# Side-chain changes in a minibinder for a Pseudomonas zinc-finger protein

The target is a transcription factor zinc-finger domain-containing protein from Pseudomonas, or possibly one domain of it.

Target sequence: MLMTLDCPRCQQGHIRPMRIISTQELIWVCEECEASWVSQNAISKNSFEDYGTVMESKGLKPLWSELEPQ

Starting binder sequence: NHYLIKLIIKIIKRILRKMIMHPEFILPILKELKRTVKIAKGMASASLRRELDLLEEDVEIHMRMAEEQERRRRGGGNNQ

A model of the two together, with the target as the first chain:
Amino acid sequence: MLMTLDCPRCQQGHIRPMRIISTQELIWVCEECEASWVSQNAISKNSFEDYGTVMESKGLKPLWSELEPQ
Amino acid sequence: NHYLIKLIIKIIKRILRKMIMHPEFILPILKELKRTVKIAKGMASASLRRELDLLEEDVEIHMRMAEEQERRRRGGGNNQ
């Protein structure tokens, strides 16, 4: 069974687990609004960060090419 | 046109994310995205040009990945 992880922030996109290639860290990112979470259990409309902000805090460019799907 | 450039950026990002989320790097589409970004950069203000520079870099990285995959299919890579 595949559960669809609808983005609680924008309600338009799906959230997928991605791996940051350079750090090997996992991140859950909405494909439409780029809301991000550190784990599936953290996904909520009240606590998210912008993908670009997260990547810049890690010293990485906010590019989607930095990610690979899981 | 500032508003138009922002819309173009949004559309191109959406297309690129679909390729990444469903990893199908389609070289002809990527080439068209790069052409569109270059046109938009010619019309953009300095602030939007920085965002377009990042977007162009993202497209170019995916183009190189697609080209490398094609090279590997043709018989393995050369060490040059």

All structures and binding outcomes here are computed predictions, not laboratory measurements.

## Around target Trp64 and Ser65

Problem: Round 1 tries p.Ile20Val + p.Asp58Glu. In the binder's helix 1, Ile20 rests against target Trp64. In helix 3, Asp58 touches target Leu63 and hydrogen-bonds to Ser65 and the Trp64 and Ser65 backbone. How does the variant fare?

Solution: It is predicted to fare worse than the start and is dropped. Its placement is uncertain, but glutamate may be too long to preserve those hydrogen bonds.

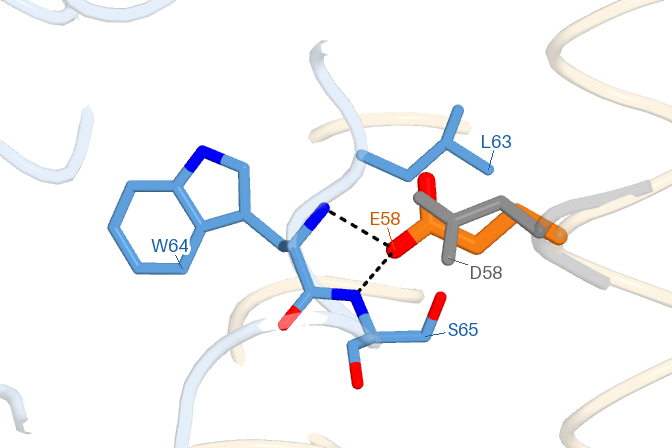
Binder change p.Asp58Glu, with the old side chain gray, the new one orange, and target Leu63, Trp64 and Ser65 blue. Throughout, dashed lines are the polar contacts of just the one model drawn; the text goes by what most predictions agree on, which may be fewer bonds.

Problem: Round 2 tries p.Arg17Glu + p.Leu54Tyr + p.Glu57Arg. Binder Arg17, in helix 1, touches target Trp64 and salt-bridges to Glu34. In helix 3, Leu54 and Glu57 meet target Leu63, and Glu57 pairs with target Lys61. Does the association weaken or strengthen?

Solution: The predicted association weakens greatly, with no reliable docking. Both charge reversals could turn attraction into repulsion.

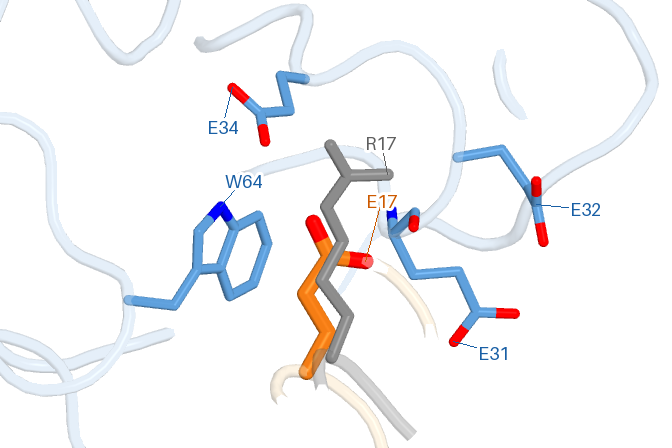
The p.Arg17Glu change, overlaid on the earlier pose beside target Glu34 and Trp64.

Problem: Round 3 tries p.Ile20Val + p.Thr36Ile. Binder Ile20 meets target Trp64, while Thr36, in helix 2, makes no lasting target contact. How does this pair affect the binder?

Solution: It probably outperforms the start by far, and becomes the best design so far. Val20 still touches target Trp64, though binder Met21 loses target Met18. Valine may fit better, or isoleucine may steady the fold. Either way, suspicion for round 1 shifts toward p.Asp58Glu.

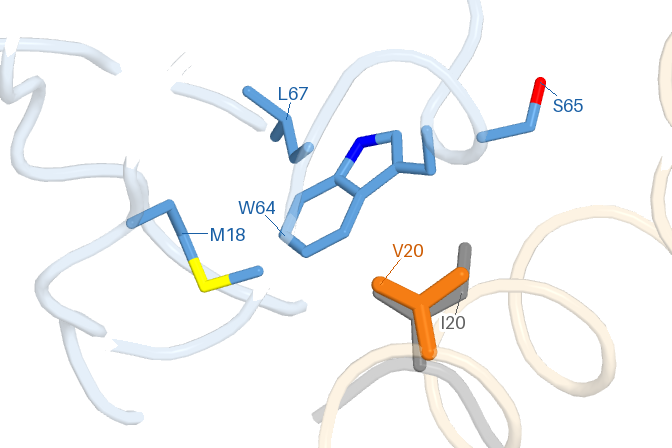
The p.Ile20Val change beside target Met18, Trp64 and Leu67.

Problem: Round 4 tries p.Lys13Ser + p.Pro23Gly + p.Ile61Gly. Binder Lys13, in helix 1, has no steady partner. Loop residue Pro23 touches target Pro69, and Ile61, in helix 3, touches target Ser65. Is this worth pursuing?

Solution: Yes, it is predicted to bind better, and all three changes stay. The glycines only graze those partners, but binder Val20 and Met21 gain contact with target Met18, and Met21's backbone hydrogen-bonds to target Arg16. Less bulk or a looser loop may let helix 1 settle closer.

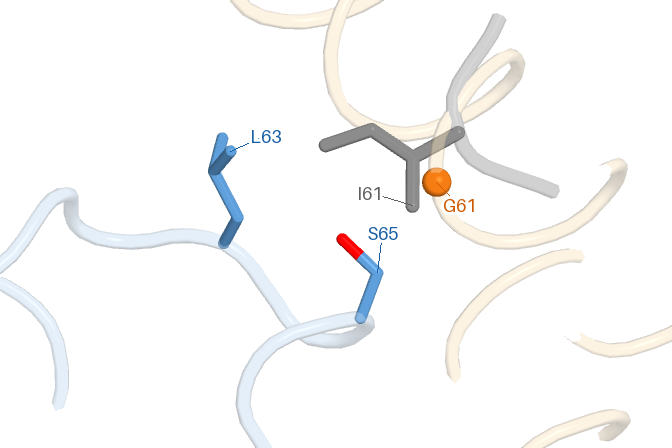
The p.Ile61Gly change beside target Leu63 and Ser65.

## The target's acidic patch and backbone contacts

Problem: Round 5 tries p.Arg17Trp + p.Lys18Arg + p.Met21Glu, all in helix 1. Arg17 engages target Glu34, Trp64 and the Glu31 backbone, while Lys18 salt-bridges to target Glu31. Met21 lies against target Arg16, Met18, Glu31 and Trp64. How does this compare with the best design so far?

Solution: It fares far worse in prediction and cannot be placed reliably. Losing a positive charge and adding a negative one probably suits this acidic patch poorly.

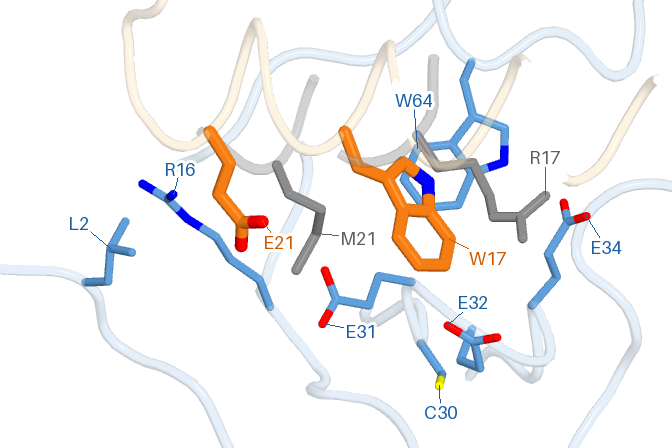
The p.Arg17Trp + p.Met21Glu changes, overlaid on the earlier pose near target Arg16, Glu31, Glu34 and Trp64.

Problem: Round 6 tries p.Arg17Phe + p.Asp58Gly + p.Met65Phe. Binder Arg17 pairs with target Glu34, Asp58 hydrogen-bonds to the target backbone, and Met65, in helix 3, touches target Ser65. Does the association tighten or loosen?

Solution: It is expected to loosen sharply, and no clear binding position emerges. A likely cause is that both helices lose polar anchors together.

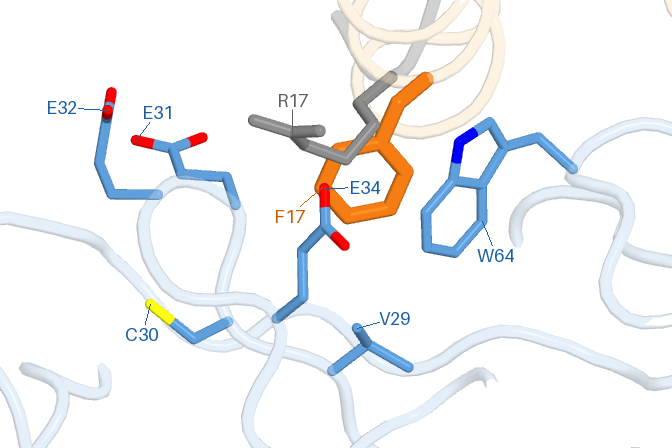
The p.Arg17Phe change beside target Glu31, Glu32, Glu34 and Trp64.

Problem: Round 7 tries p.Val20Ile + p.Glu60Lys + p.His62Met. Binder Val20 nestles among target Met18, Trp64 and Leu67. In helix 3, Glu60 lacks a regular partner and His62 meets target Trp64 and Ser65. What is the effect?

Solution: It probably falls far below the best design so far, and its contacts are unresolved. Crowding by isoleucine would agree with round 3, though neither round isolates it.

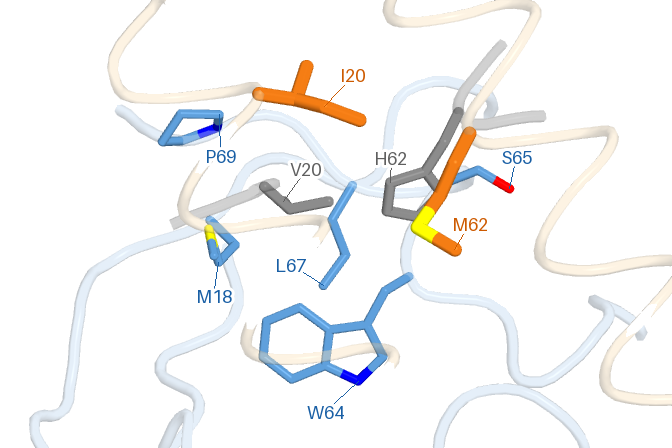
The p.Val20Ile + p.His62Met changes, overlaid on the earlier pose near target Met18, Trp64, Ser65 and Leu67.

Problem: Round 8 tries p.Asp58Lys alone, replacing the aspartate that hydrogen-bonds to target Trp64 and Ser65. Is it worth pursuing?

Solution: No, predicted binding is far worse, without a dependable arrangement. Aspartate can accept hydrogen bonds from backbone NH groups, while the long, positive lysine side chain cannot, which likely explains the loss.

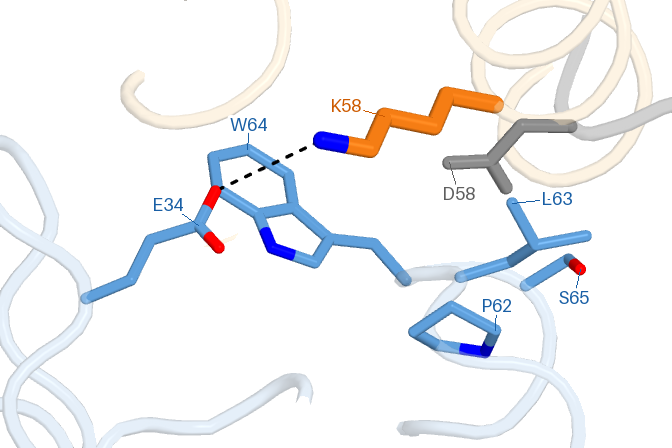
The p.Asp58Lys change beside target Leu63, Trp64 and Ser65.

Problem: Round 9 tries p.His62Val alone, replacing a ring that leans on target Trp64 and Ser65. How does it fare?

Solution: It is predicted to fare better and is carried forward. Val62 keeps only the Ser65 contact. Elsewhere, binder Ser13 gains a hydrogen bond to target Trp64, Arg17 settles against target Glu31, and Met21 reaches target Val29. Binder Lys18, Val20 and Met21 lose target Glu31, Met18 and Trp64, respectively. The compact valine may let the whole interface reseat.

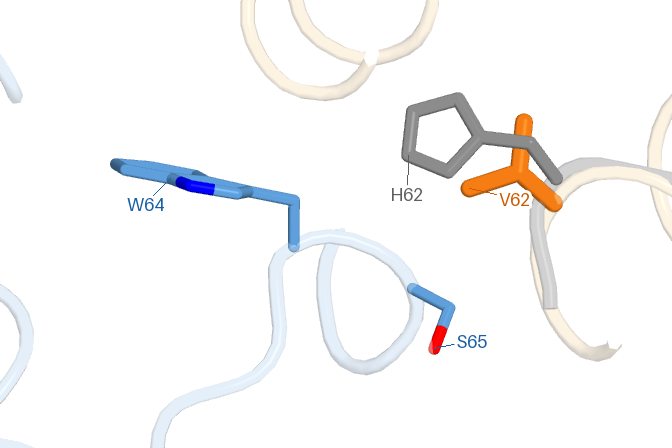
The p.His62Val change beside target Trp64 and Ser65.

## Polar contacts along binder helices 1 and 3

Problem: Round 10 tries p.His22Ala + p.Glu57Lys + p.Val62Ile. Binder His22, in helix 1, hydrogen-bonds to target Arg16 and Glu31. Glu57 pairs with target Lys61, and Val62 touches target Ser65. Is the association stronger or weaker?

Solution: It is computed to be much weaker, with no trustworthy placement. Alanine cannot make histidine's side-chain hydrogen bonds, and the new lysine may repel target Lys61.

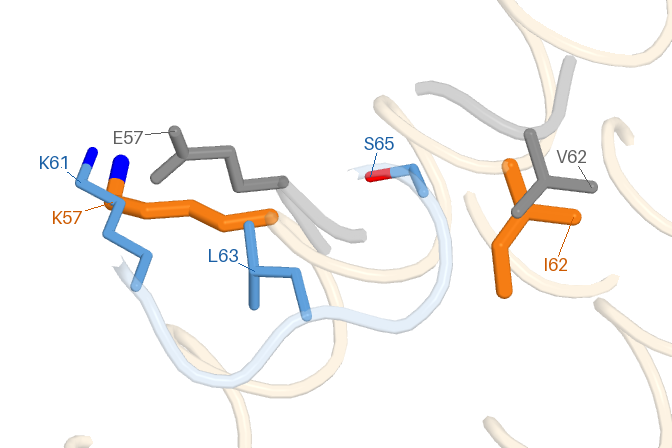
The p.Glu57Lys + p.Val62Ile changes, overlaid on the earlier pose near target Lys61, Leu63 and Ser65.

Problem: Round 11 tries p.Arg14Thr + p.Leu16Gly + p.His22Gln in helix 1. Arg14 salt-bridges to target Glu32, Leu16 brushes target Trp64, and His22 links target Arg16 and Glu31. How is the binder affected?

Solution: It probably trails the best design so far by a wide margin, and its position is unclear. The missing charge may matter, and glycine may destabilize the helix.

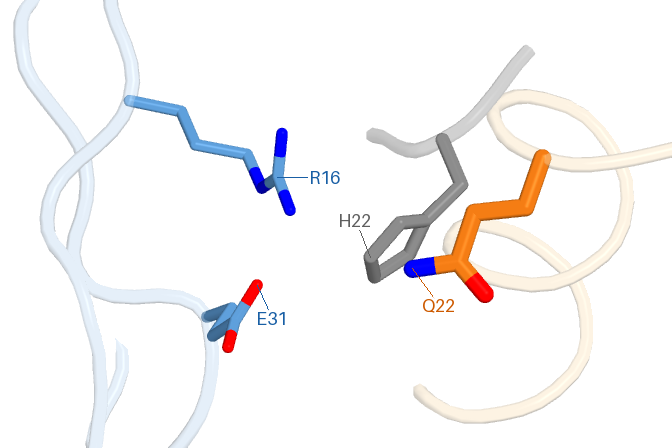
The p.His22Gln change, overlaid on the earlier pose beside target Arg16 and Glu31.

Problem: Round 12 tries p.Arg17Trp + p.Lys18Asn + p.Val62Leu. Binder Arg17 engages target Glu31, Glu32, Glu34 and Trp64. Lys18 now pairs with target Glu32, and Val62 meets target Ser65. Is this worth keeping?

Solution: No, it is expected to bind far worse. The binder shifts: Trp17 contacts target Met18, Trp64 and Leu67, Asn18 skims target Glu31, and Leu62 retains target Ser65. Binder Arg14 gains other contacts but loses its salt bridge, while Ser13 and Val20 let go of target Trp64. The new hydrophobic contacts apparently cannot replace the charged network.

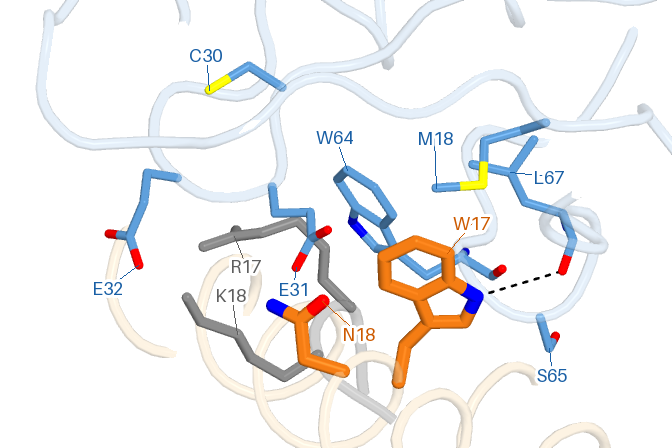
The p.Arg17Trp + p.Lys18Asn changes near target Met18, Glu31, Trp64 and Leu67.

Problem: Round 13 tries p.Arg17Ile + p.His22Gln + p.Gly61His. Binder Arg17 grips the acidic patch, His22 bonds to target Arg16 and Glu31, and Gly61 hardly reaches target Ser65. How does this variant do?

Solution: It does far worse in prediction, leaving the docking uncertain. Isoleucine lacks arginine's charge and hydrogen-bond donors, which plausibly contributes.

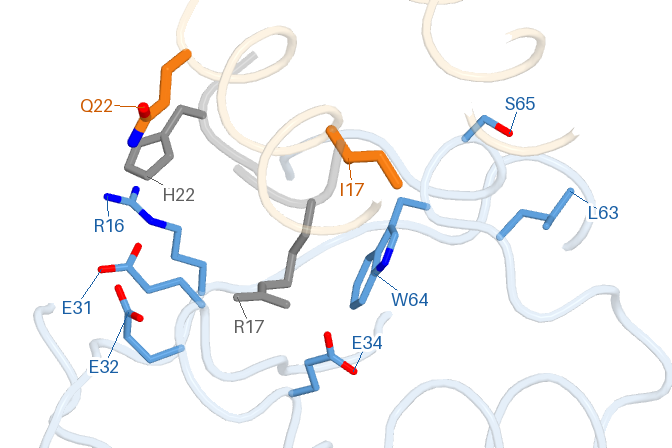
The p.Arg17Ile + p.His22Gln changes, overlaid on the earlier pose near target Arg16, Glu31, Glu32 and Glu34.

Problem: Round 14 tries p.His22Gln + p.Glu57Tyr + p.Gly61Glu. Binder His22 links target Arg16 and Glu31, Glu57 meets target Lys61 and Leu63, and Gly61 grazes target Ser65. Does the association weaken or strengthen?

Solution: The modelled association weakens greatly, with no settled geometry. Losing the salt bridge to target Lys61 may contribute, as may disturbing histidine's hydrogen bonds.

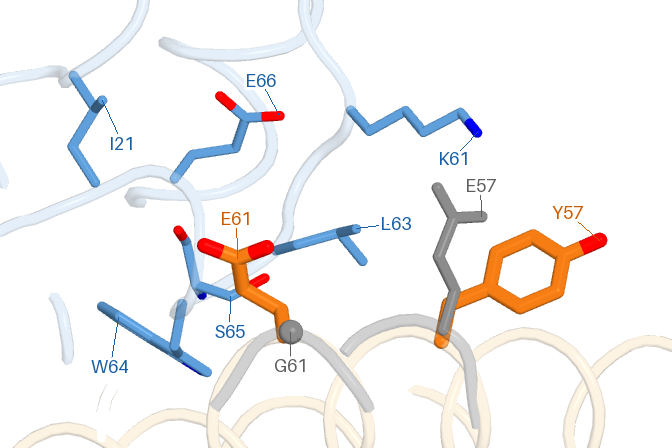
The p.Glu57Tyr + p.Gly61Glu changes, overlaid on the earlier pose near target Lys61, Leu63 and Ser65.

Problem: Round 15 tries p.Lys18Arg + p.Ile39Arg + p.Arg50Lys. Binder Lys18 pairs with target Glu32, while Ile39 in helix 2 and Arg50 in helix 3 make no persistent target contact. What do these changes do?

Solution: The variant probably underperforms the best design so far by a lot. Its placement is unreliable, and the contacts do not explain why, since position 18 keeps its charge.

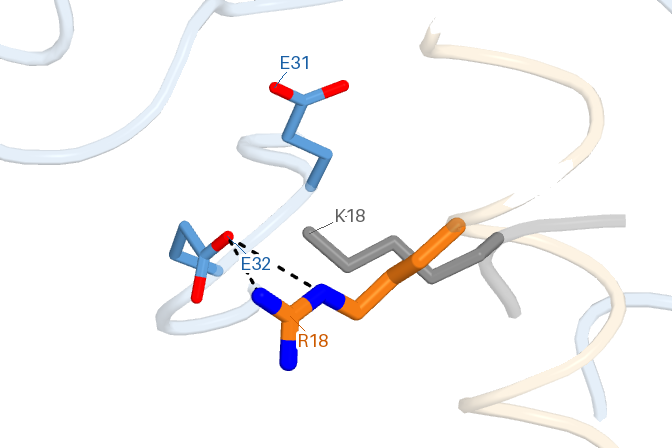
The p.Lys18Arg change beside target Glu31 and Glu32.

## Binder position 62 and target Ser65

Problem: Round 16 tries p.Leu16Phe + p.Val62Trp. Binder Leu16 lightly brushes target Trp64, and Val62 sits against target Ser65. Is the pair worth pursuing?

Solution: No, predicted binding is far worse, and no convincing complex forms. Either aromatic ring may be too bulky for its site.

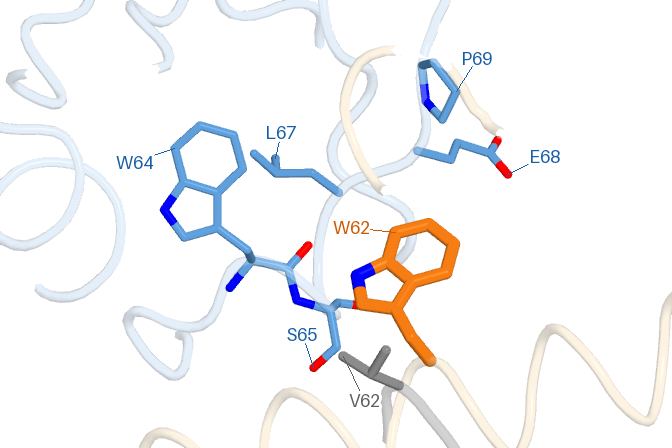
The p.Val62Trp change near target Trp64, Ser65 and Leu67.

Problem: Round 17 tries p.Val62Asn alone, replacing the valine against target Ser65 with a similarly sized polar residue. How does it fare?

Solution: It is predicted to fare worse, so valine stays. Asn62 scarcely reaches target Ser65, suggesting that valine's shape and nonpolar surface matter as well as its size.

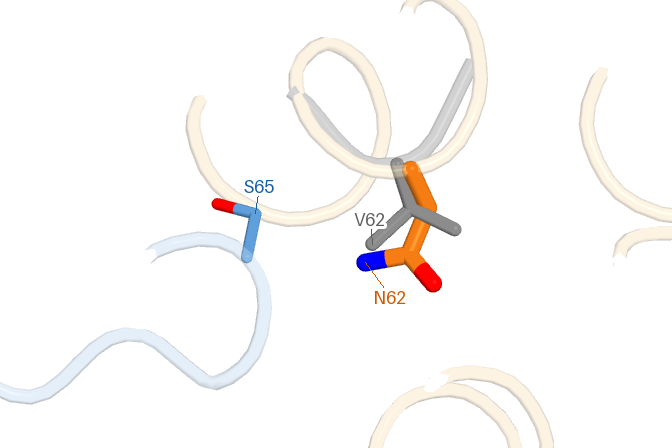
The p.Val62Asn change beside target Ser65.

## The whole interface

The best design overall comes from round 9 and is predicted to bind far better than the start. It carries p.Lys13Ser + p.Ile20Val + p.Pro23Gly + p.Thr36Ile + p.Ile61Gly + p.His62Val.

Final binder sequence: NHYLIKLIIKIISRILRKMVMHGEFILPILKELKRIVKIAKGMASASLRRELDLLEEDVEGVMRMAEEQERRRRGGGNNQ

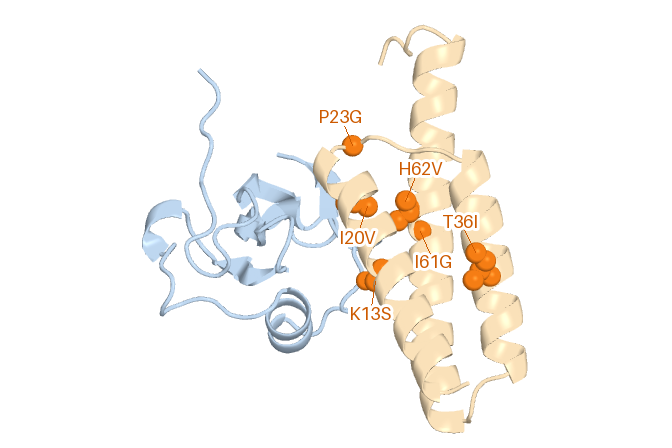
The final complex, with the target pale blue, the binder pale orange, and side chains that differ from the start as orange spheres.

On binder helix 1, the predictions favor positive side chains facing the target's acidic patch: Arg17 for Glu34 and the nearby backbone, and Arg14 and Lys18 for Glu32. Nonpolar Val20 covers target Trp64 and Leu67, Met21 covers target Met18 and Val29, and polar Ser13 and His22 add hydrogen bonds. These preferences are inferred from contacts and grouped changes.

On helix 3, single changes give firmer evidence. The predictions favor Asp58 as a short hydrogen-bond acceptor for the target's Trp64 and Ser65 backbone, and compact, nonpolar Val62 over histidine or asparagine. Around them, binder Glu57 pairs with target Lys61, while hydrophobic Leu54 and Met65 cover target Leu63 and Ser65. The predictions argue against removing or reversing the paired charges and, more tentatively, against adding bulk at binder positions 20, 61 and 62.